# Mutating an antibody Fv against Phi PVL-like protein

The target is Phi PVL-like protein: MDEIVKHHLLKVNKLSQEVLEQVISESQTYGDAKENLNELKILAKSHFKTEHLTTIYDQALLDLEEKINATLIKK

The starting Fv, numbered sequentially along each chain, is: VH: QVQLQESGAGLVKPSETLSLTCGVAGGPVFLGVKSWIRQPPGKGLEWIGEIFFLDVTNYNPSLKSRVTISVDTSKSQFSLKLSSVTAADTAVYYCARGGTKGEAENALLYWGQGTLVTVSS VL: DIQMTQSPSILSASVGDRVTITCRASQSISNFFAWYQQKPGKAPTLVIYDATNLLSGVPSRFSGTESGTEFTLTISSLQPDDFATYYCQQSFDPPSTFGQGTKLEIK

Backbone model:
């Protein structure tokens, strides 16, 4: 993979991670964080009419789902 | 539920900067589209601009980039700065926010009480 | 910029009347449209969002319609509390714009 492409991919991934971290920090539960991310995505698409932000939020939603799925069930 | 309240100086000298803050209570400041609207005395409503999560902004081009809207999540506030004011900027200023969870998301559901800002020597 | 033209500018009516206020967009705005009520000295309050949806808590005598670029607000039986100024707004394309207002006053 070209070094310039790798650099751009790292920046995109960092932005999605920053989105996820900020939403989690402002939410009470992972369920709330998921709902809040979905709200942000809907508004980015409908109000601001941009697919670029929705792509960033979709990646953050995937990362959140992985975090939830990796969370141990209390016994 | 969500409550908005404007604060800031009510008198501003010509050529100076108008600065207002909107406090957000009863919900997180990062949700919803946050807007500033103004109304000159006896006149209609004028949209100033809006801000969304991660500082995505739209401004009224009639204000010729004199506008800055920002969010301070740590204080649960968003703010308006309008530079180089004249008497034409005298108005009641409102902060407002859209709804969430499928109710009035693209409208202005929550409004502050409004604050009169007078531009005078 | 999308222009929102309201009519009439002033509407005189009596309690119990059915009244209709009209707003026309200068281009298609889909349902990115709202109606607001404003009483003297107070902030506007949302009445109708998404062109036709009545906000929870607003009396059922209020209704909104959409046909192409023409939007209406109807009050089926006017009450004393309904005398106010009404504004329409488009949120389809920035800058968001308001109609010039319709003052609904007692005849």
């Amino acid at each position: 993979m070209d070094e310039i492409v790798k650099h751009h991919l790292l920046k995109v991934n960092k932005l999605s991670q920053e989105v996820l971290e900020q939403v989690i920090s402002e939410s009470q539960t992972y369920g709330d964080a998921k709902e809040n991310l979905n709200e942000l995505k809907i508004l980015a698409k409908s109000h601001f009419k941009t697919e670029h932000l929705t792509t960033i939020y979709d990646q953050a939603l995937l990362d959140l789902e992985e975090k939830i799925n990796a969370t141990l069930i209390k016994k | 539920q969500v409550q908005l309240q404007e604060s800031g100086a009510g008198l501003v000298k010509p050529s100076e900067t108008l600065s207002l803050t909107c406090g957000v209570a009863g919900g997180p400041v990062f949700l919803g589209v946050k807007s500033w609207i103004r109304q000159p005395p006896g006149k209609g409503l004028e949209w100033i601009g809006e801000i969304f999560f991660l500082d995505v902004t739209n401004y009224n081009p009639s204000l010729k980039s004199r506008v800055t809207i920002s969010v301070d999540t740590s204080k649960s506030q968003f703010s308006l700065k309008l530079s180089s004011v004249t008497a034409a900027d005298t108005a009641v200023y409102y902060c407002a926010r859209g709804g969430t969870k499928g109710e009035a998301e693209n409208a202005l559901l929550y409004w502050g009480q409004g604050t009169l800002v007078t531009v005078s020597s | 910029d999308i222009q929102m033209t309201q009519s009439p500018s002033i509407l005189s009516a009596s309690v119990g009347d059915r009244v209709t206020i009209t707003c026309r967009a200068s281009q298609s705005i889909s349902n990115f449209f709202a109606w607001y009520q404003q009483k003297p000295g107070k902030a506007p309050t949302l009445v109708i969002y998404d062109a036709t949806n009545l906000l929870s808590g607003v009396p059922s005598r209020f209704s909104g319609t959409e046909s192409g670029t023409e939007f209406t607000l109807t009050i089926s039986s006017l009450q004393p509390d309904d005398f106010a100024t009404y504004y329409c707004q488009q949120s389809f394309d920035p800058p968001s714009t308001f109609g010039q207002g319709t003052k609904l006053e007692i005849k």

All structures and binding outcomes here come from prediction, and none has been measured.

## Step 1: VH Ile58 and Gly101

With isoleucine in place of VH Asn58 and glycine in place of VH Lys101, the Fv ranks about the same. Either residue at position 58 only grazes target Phe48. Position 101 hydrogen-bonds to target Glu39 through its backbone, which glycine can do as well as lysine. The starting Fv remains the working design.

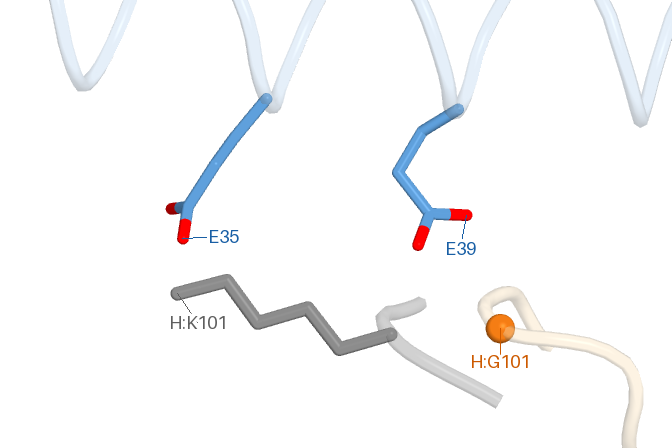
Glycine in place of VH Lys101 near target Glu35 and Glu39, with the old side chain gray, the new residue orange and target residues blue. In every panel, a dashed line is a polar contact in that particular model; the text counts only contacts that most of the models share.

## Step 2: VH Asp30 and Ser31

Aspartate in place of VH Phe30, with serine in place of VH Leu31, is expected to hurt greatly. In the working design, Phe30 rests against target Glu26, Asn36 and Leu40, and Leu31 against target Asn36, Glu39 and Leu40. The variant cannot be placed reliably on the target. Lost hydrophobic surface and a new negative charge near target Glu26 are both plausible causes. Neither mutation is kept.

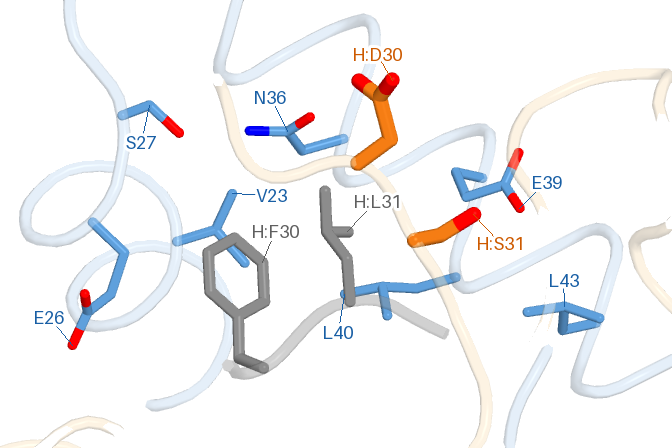
VH Asp30 and Ser31 overlaid on the earlier pose, near target Glu26, Asn36, Glu39 and Leu40.

## Step 3: VH Gln31

Glutamine in place of VH Leu31 gives a far poorer predicted binder and is dropped. Leucine's packing against target Asn36, Glu39 and Leu40 gives way to an uncertain binding mode. Since glutamine is similar in size but polar, this single mutation suggests that the site needs a hydrophobic side chain.

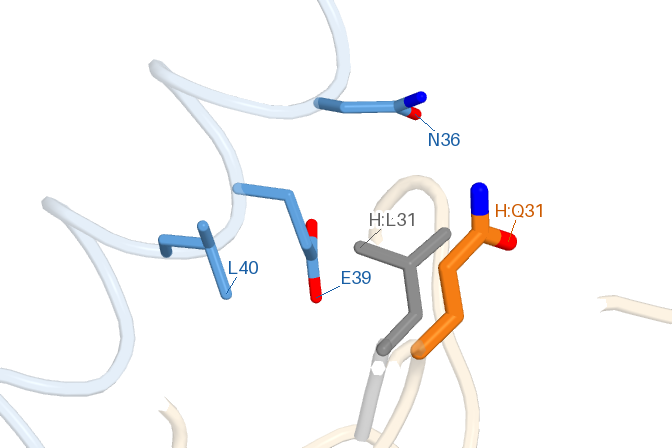
VH Gln31 overlaid on the earlier pose, beside target Asn36, Glu39 and Leu40.

## Step 4: VH Ala32 and Arg100

Predicted affinity is far lower with alanine in place of VH Gly32 and arginine in place of VH Thr100. The glycine just brushes target Leu43 and the threonine lies against target Glu39, whereas the variant has no dependable pose. Both replacements add bulk, so either might crowd the loops. The pair is discarded.

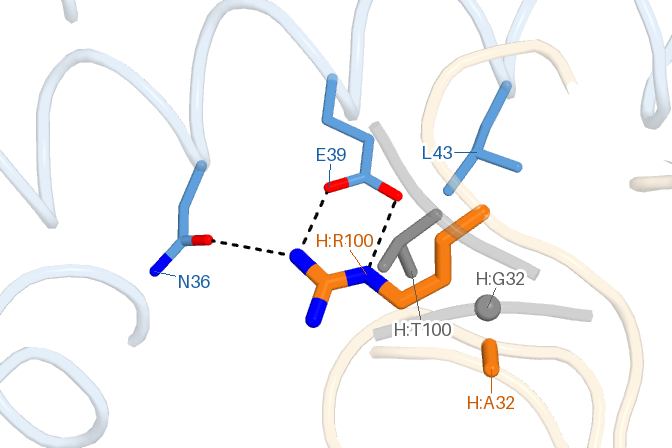
VH Ala32 and Arg100 with target Asn36, Glu39 and Leu43.

## Step 5: VH Lys32 and His53

Lysine in place of VH Gly32, with histidine in place of VH Phe53, ranks far lower and is set aside. Phe53 covers target Val19, Gln22, Val23, Leu40 and Tyr57, but no trustworthy complex emerges for the variant. As in step 4, losing VH Gly32 may disturb its loop, though the histidine could also be responsible.

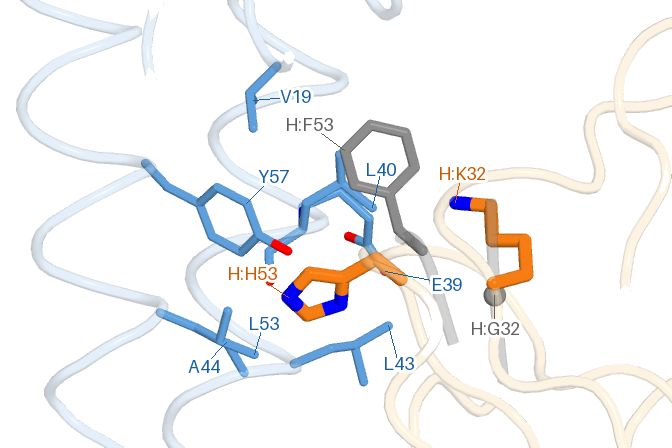
VH Lys32 and His53 overlaid on the earlier pose, near target Val19, Leu40, Leu43 and Tyr57.

## Step 6: VH Leu105 and VL Arg96

Leucine in place of VH Glu105, together with arginine in place of VL Ser96, is expected to help. The glutamate holds a negative charge close to target Glu39, while leucine packs against both Glu39 and target Leu43 without that repulsion. The serine has no stable target contact, but arginine lies against target His47 and hydrogen-bonds to its backbone and side chain. These gains apparently outweigh placing a positive charge near target Lys49 and losing the packing of VH Glu50 against His47. Both mutations enter the working design.

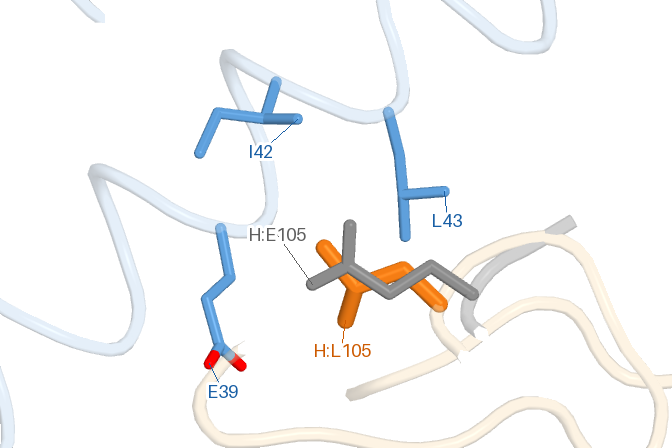
Leucine in place of VH Glu105, beside target Glu39, Ile42 and Leu43.

## Step 7: VH Gly53

Glycine in place of VH Phe53 makes a better predicted binder and is carried forward. The ring's contacts with target Val19, Gln22, Leu40 and Tyr57 vanish, and glycine forms no lasting ones. The neighboring CDR-H1 loop responds, however: VH Phe30 trades its packing against target Glu26, Asn36 and Leu40 for Val19. Target Glu26 now meets VH Pro28 and hydrogen-bonds to the backbone of VH Val29. Removing a bulky ring may thus let another loop settle more favorably.

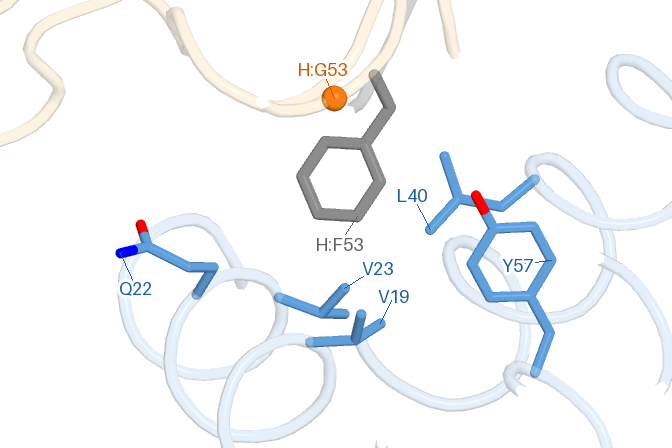
Glycine in place of VH Phe53, with target Val19, Gln22, Val23, Leu40 and Tyr57.

## Step 8: VH Trp34 and Glu105

Tryptophan in place of VH Lys34, with glutamate in place of VH Leu105, is predicted to be very harmful. Glutamate again brings like charge close to target Glu39, and the backbone of VH Gly102 loses its hydrogen bond to that residue. Repulsion is a likely contributor. Neither residue at position 34 steadily touches the target, but tryptophan could disturb the Fv internally. The working design stands.

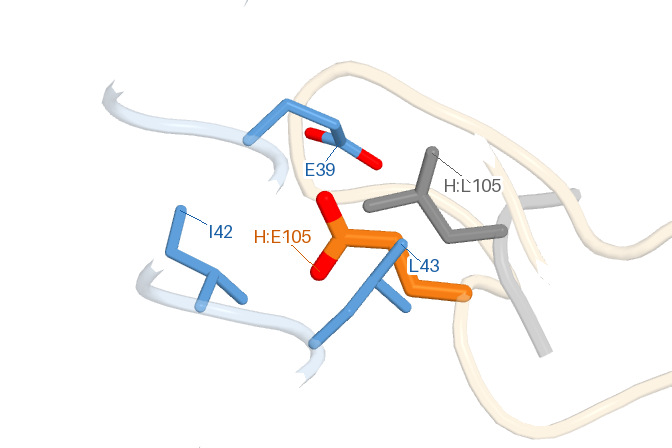
Glutamate in place of VH Leu105, beside target Glu39, Ile42 and Leu43.

## Step 9: VL Tyr96

With tyrosine in place of VL Arg96, predicted affinity is lower. Tyrosine still packs against target His47 and bonds to its backbone, but the hydrogen bond to the histidine side chain is gone, which may explain the decline. Nearby, target Phe48 exchanges contact with VH Val33 and Glu50 for VH Asn58. Arginine stays.

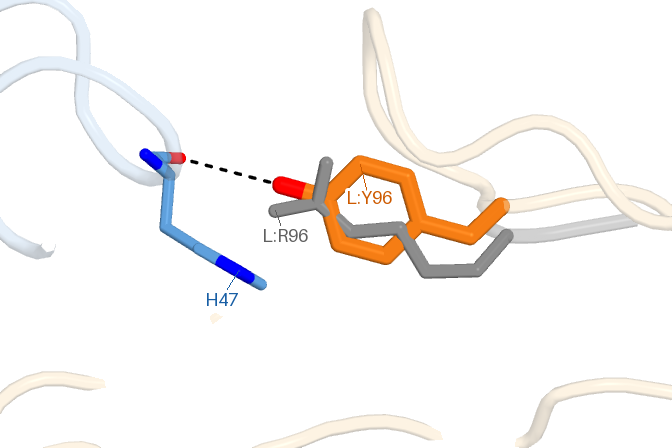
Tyrosine in place of VL Arg96, next to target His47.

## Step 10: VH Ser53 and Ile105

The Fv ranks higher with serine in place of VH Gly53 and isoleucine in place of VH Leu105. Unlike glycine, serine touches target Tyr57 and hydrogen-bonds to it. The leucine by now packs only against target Glu39, and isoleucine reaches target Leu43 too. VH Leu54 also gains hydrophobic contact with target Leu15, Val19 and Leu53, while VH Phe52 leaves target Leu53 and Tyr57. Neither mutation can be credited separately, and both join the working design.

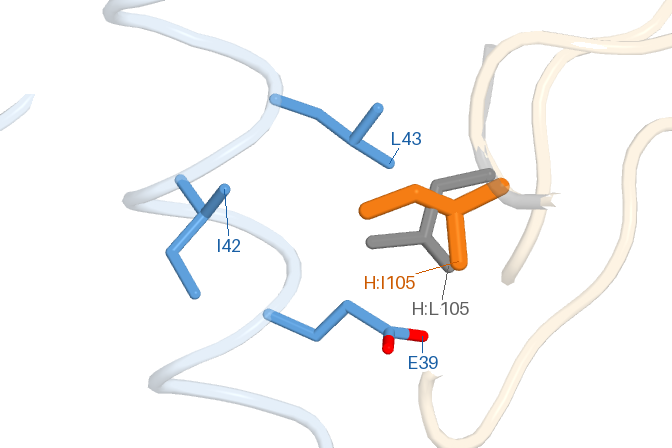
Isoleucine in place of VH Leu105, beside target Glu39, Ile42 and Leu43.

## Step 11: VH Leu28 and Leu52

Leucine in place of both VH Pro28 and VH Phe52 is expected to hurt badly. Position 28 keeps its contact with target Glu26. Leu52 retains target Leu43, Ala44 and Phe48 but no longer reaches Leu40, and VH Ser53 stops packing against target Tyr57. The larger ring probably fills this hydrophobic patch better, although losing proline's rigidity may also matter. Neither mutation is retained.

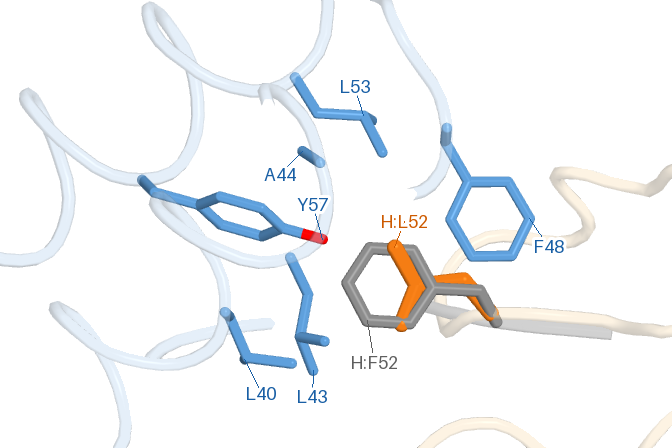
Leucine in place of VH Phe52, among target Leu40, Leu43, Ala44 and Phe48.

## Step 12: VH His30 and Lys54

Histidine in place of VH Phe30 and lysine in place of VH Leu54 yield a much poorer predicted binder, which is dropped. In the working design, Phe30 covers target Val19, Gln22 and Val23, and Leu54 nestles among target Leu15, Val19, Leu53, Ile56 and Tyr57. The variant has no reliable placement, plausibly because polar and charged groups suit this largely nonpolar surface poorly.

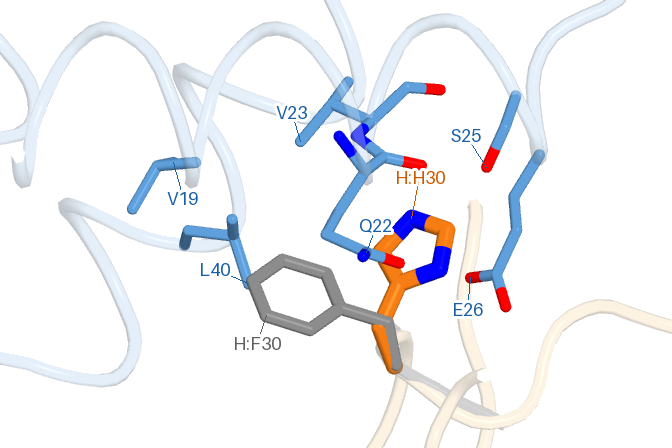
VH His30 overlaid on the earlier pose, near target Val19, Gln22, Val23 and Glu26.

## Step 13: VH His28 and His29

Histidine in place of both VH Pro28 and VH Val29 is predicted to be harmful. Their existing contacts with target Glu26 persist, and His28 adds a hydrogen bond to its backbone, His29 to its side chain. Meanwhile, VH Thr73 in the framework loses its hydrogen bond and packing with target Gln22. That loss may contribute, but the contacts do not clearly explain the result. The working design is unchanged.

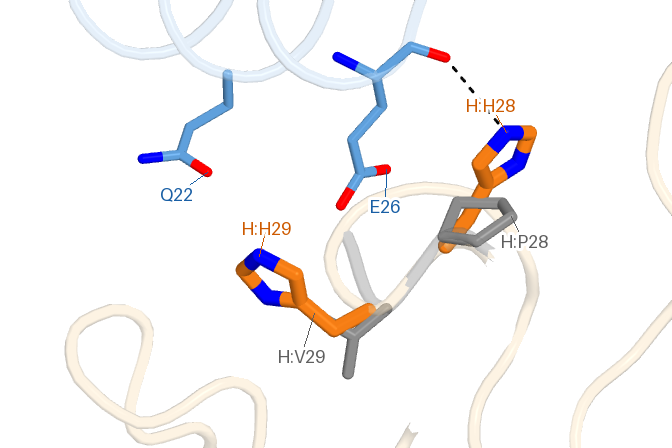
VH His28 and His29 with target Gln22 and Glu26.

## Step 14: VH Phe58 and Pro105

Phenylalanine in place of VH Asn58, with proline in place of VH Ile105, ranks much lower. Phenylalanine turns a glancing contact with target Phe48 into fuller packing, while proline keeps target Leu43 but loses Glu39. Among other shifts, VH Leu54 parts from target Leu53 and Tyr57. Proline may distort CDR-H3, or the new ring may displace CDR-H2. Both are left out.

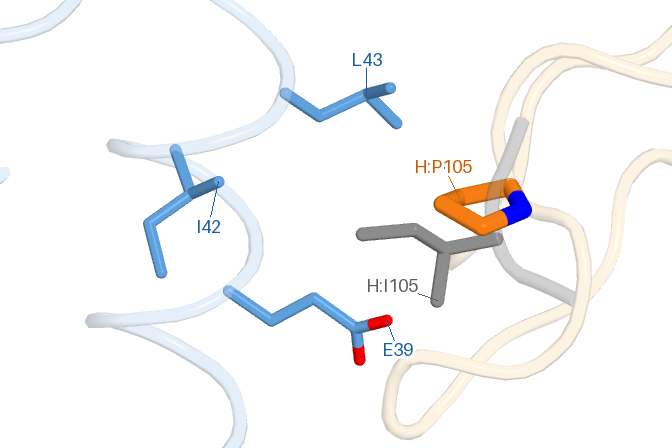
Proline in place of VH Ile105, beside target Glu39, Ile42 and Leu43.

## Step 15: VH Tyr50

Predicted affinity is much lower with tyrosine in place of VH Glu50. Both residues touch target Phe48, but only glutamate hydrogen-bonds to target His47. The larger ring also seems to unsettle its surroundings: despite some new contacts, VH Val33 loses target Leu43, VH Val56 loses target Phe48, and the VL Phe92 backbone no longer bonds to target Lys49. Glutamate is kept.

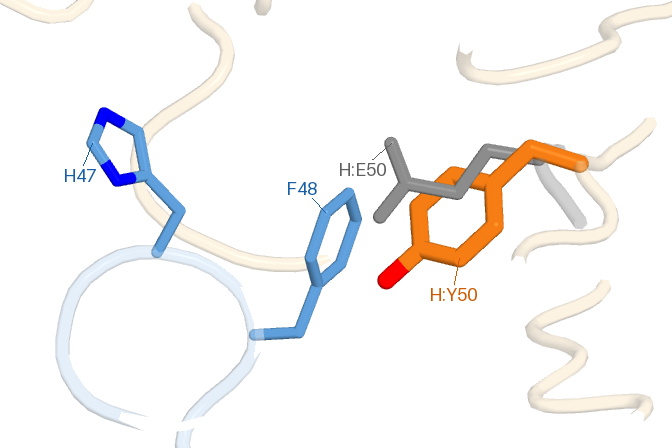
Tyrosine in place of VH Glu50, with target His47 and Phe48.

## Step 16: VH Ala30 and Asn31

Alanine in place of VH Phe30, with asparagine in place of VH Leu31, is expected to hurt severely. Phe30 packs against target Val19, Gln22 and Val23, Leu31 against target Asn36 and Leu40, and both backbones bond to target Glu26. The variant finds no convincing pose and is discarded. As in steps 2 and 3, lost hydrophobic packing is the likely cause.

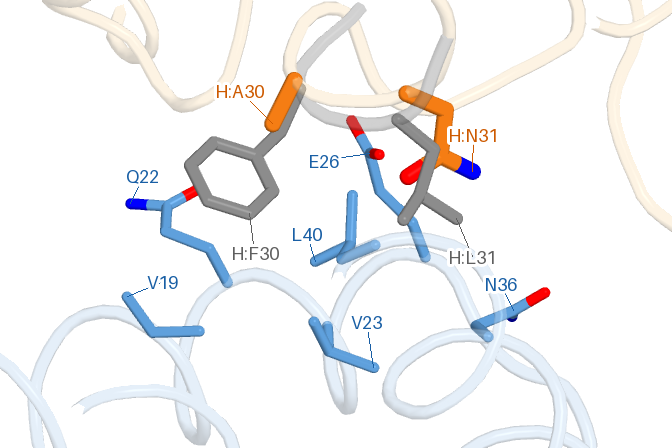
VH Ala30 and Asn31 overlaid on the earlier pose, near target Val19, Val23, Glu26, Asn36 and Leu40.

## The design with VH Ser53, VH Ile105 and VL Arg96

The best design overall is the working design from step 10: VH: QVQLQESGAGLVKPSETLSLTCGVAGGPVFLGVKSWIRQPPGKGLEWIGEIFSLDVTNYNPSLKSRVTISVDTSKSQFSLKLSSVTAADTAVYYCARGGTKGEAINALLYWGQGTLVTVSS VL: DIQMTQSPSILSASVGDRVTITCRASQSISNFFAWYQQKPGKAPTLVIYDATNLLSGVPSRFSGTESGTEFTLTISSLQPDDFATYYCQQSFDPPRTFGQGTKLEIK

It carries serine in place of VH Phe53, isoleucine in place of VH Glu105 and arginine in place of VL Ser96. It ranks far higher than the start, and its interface is predicted with confidence.

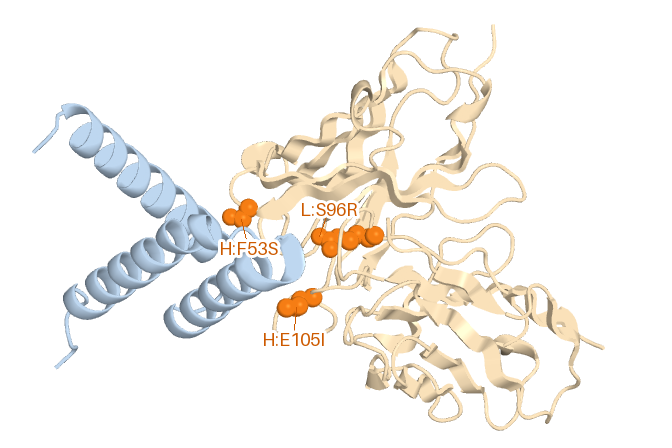
The final complex, with the target pale blue, the Fv pale orange and side chains that differ from the start as orange spheres.

## What the target wants from a binder

The predictions favor hydrophobic side chains against the target's helices: VH Phe30 on target Val19 and Val23, VH Leu31 on target Leu40, VH Phe52 across target Leu40, Leu43 and Ala44, and VH Leu54 among target Leu15, Leu53 and Ile56. Of these, only Leu31 is tested alone. At VH 53 they favor a small residue, with serine able to bond to target Tyr57.

Around this core, the favored design hydrogen-bonds to target His47 through VH Glu50, VH Asn106 and VL Arg96, and offers backbone groups to target Glu26 and Glu39. Uncharged leucine or isoleucine at VH 105 suits the surface beside Glu39. Modelled salt bridges join VH Lys101 to target Asp32 and VL Asp93 to target Lys49.

The predictions argue against glutamine at VH 31 and tyrosine at VH 50 or VL 96. Less directly, paired mutations warn against small or polar residues at VH 30, replacing VH Gly32, shrinking VH Phe52, a charge at VH 54, and glutamate or proline at VH 105.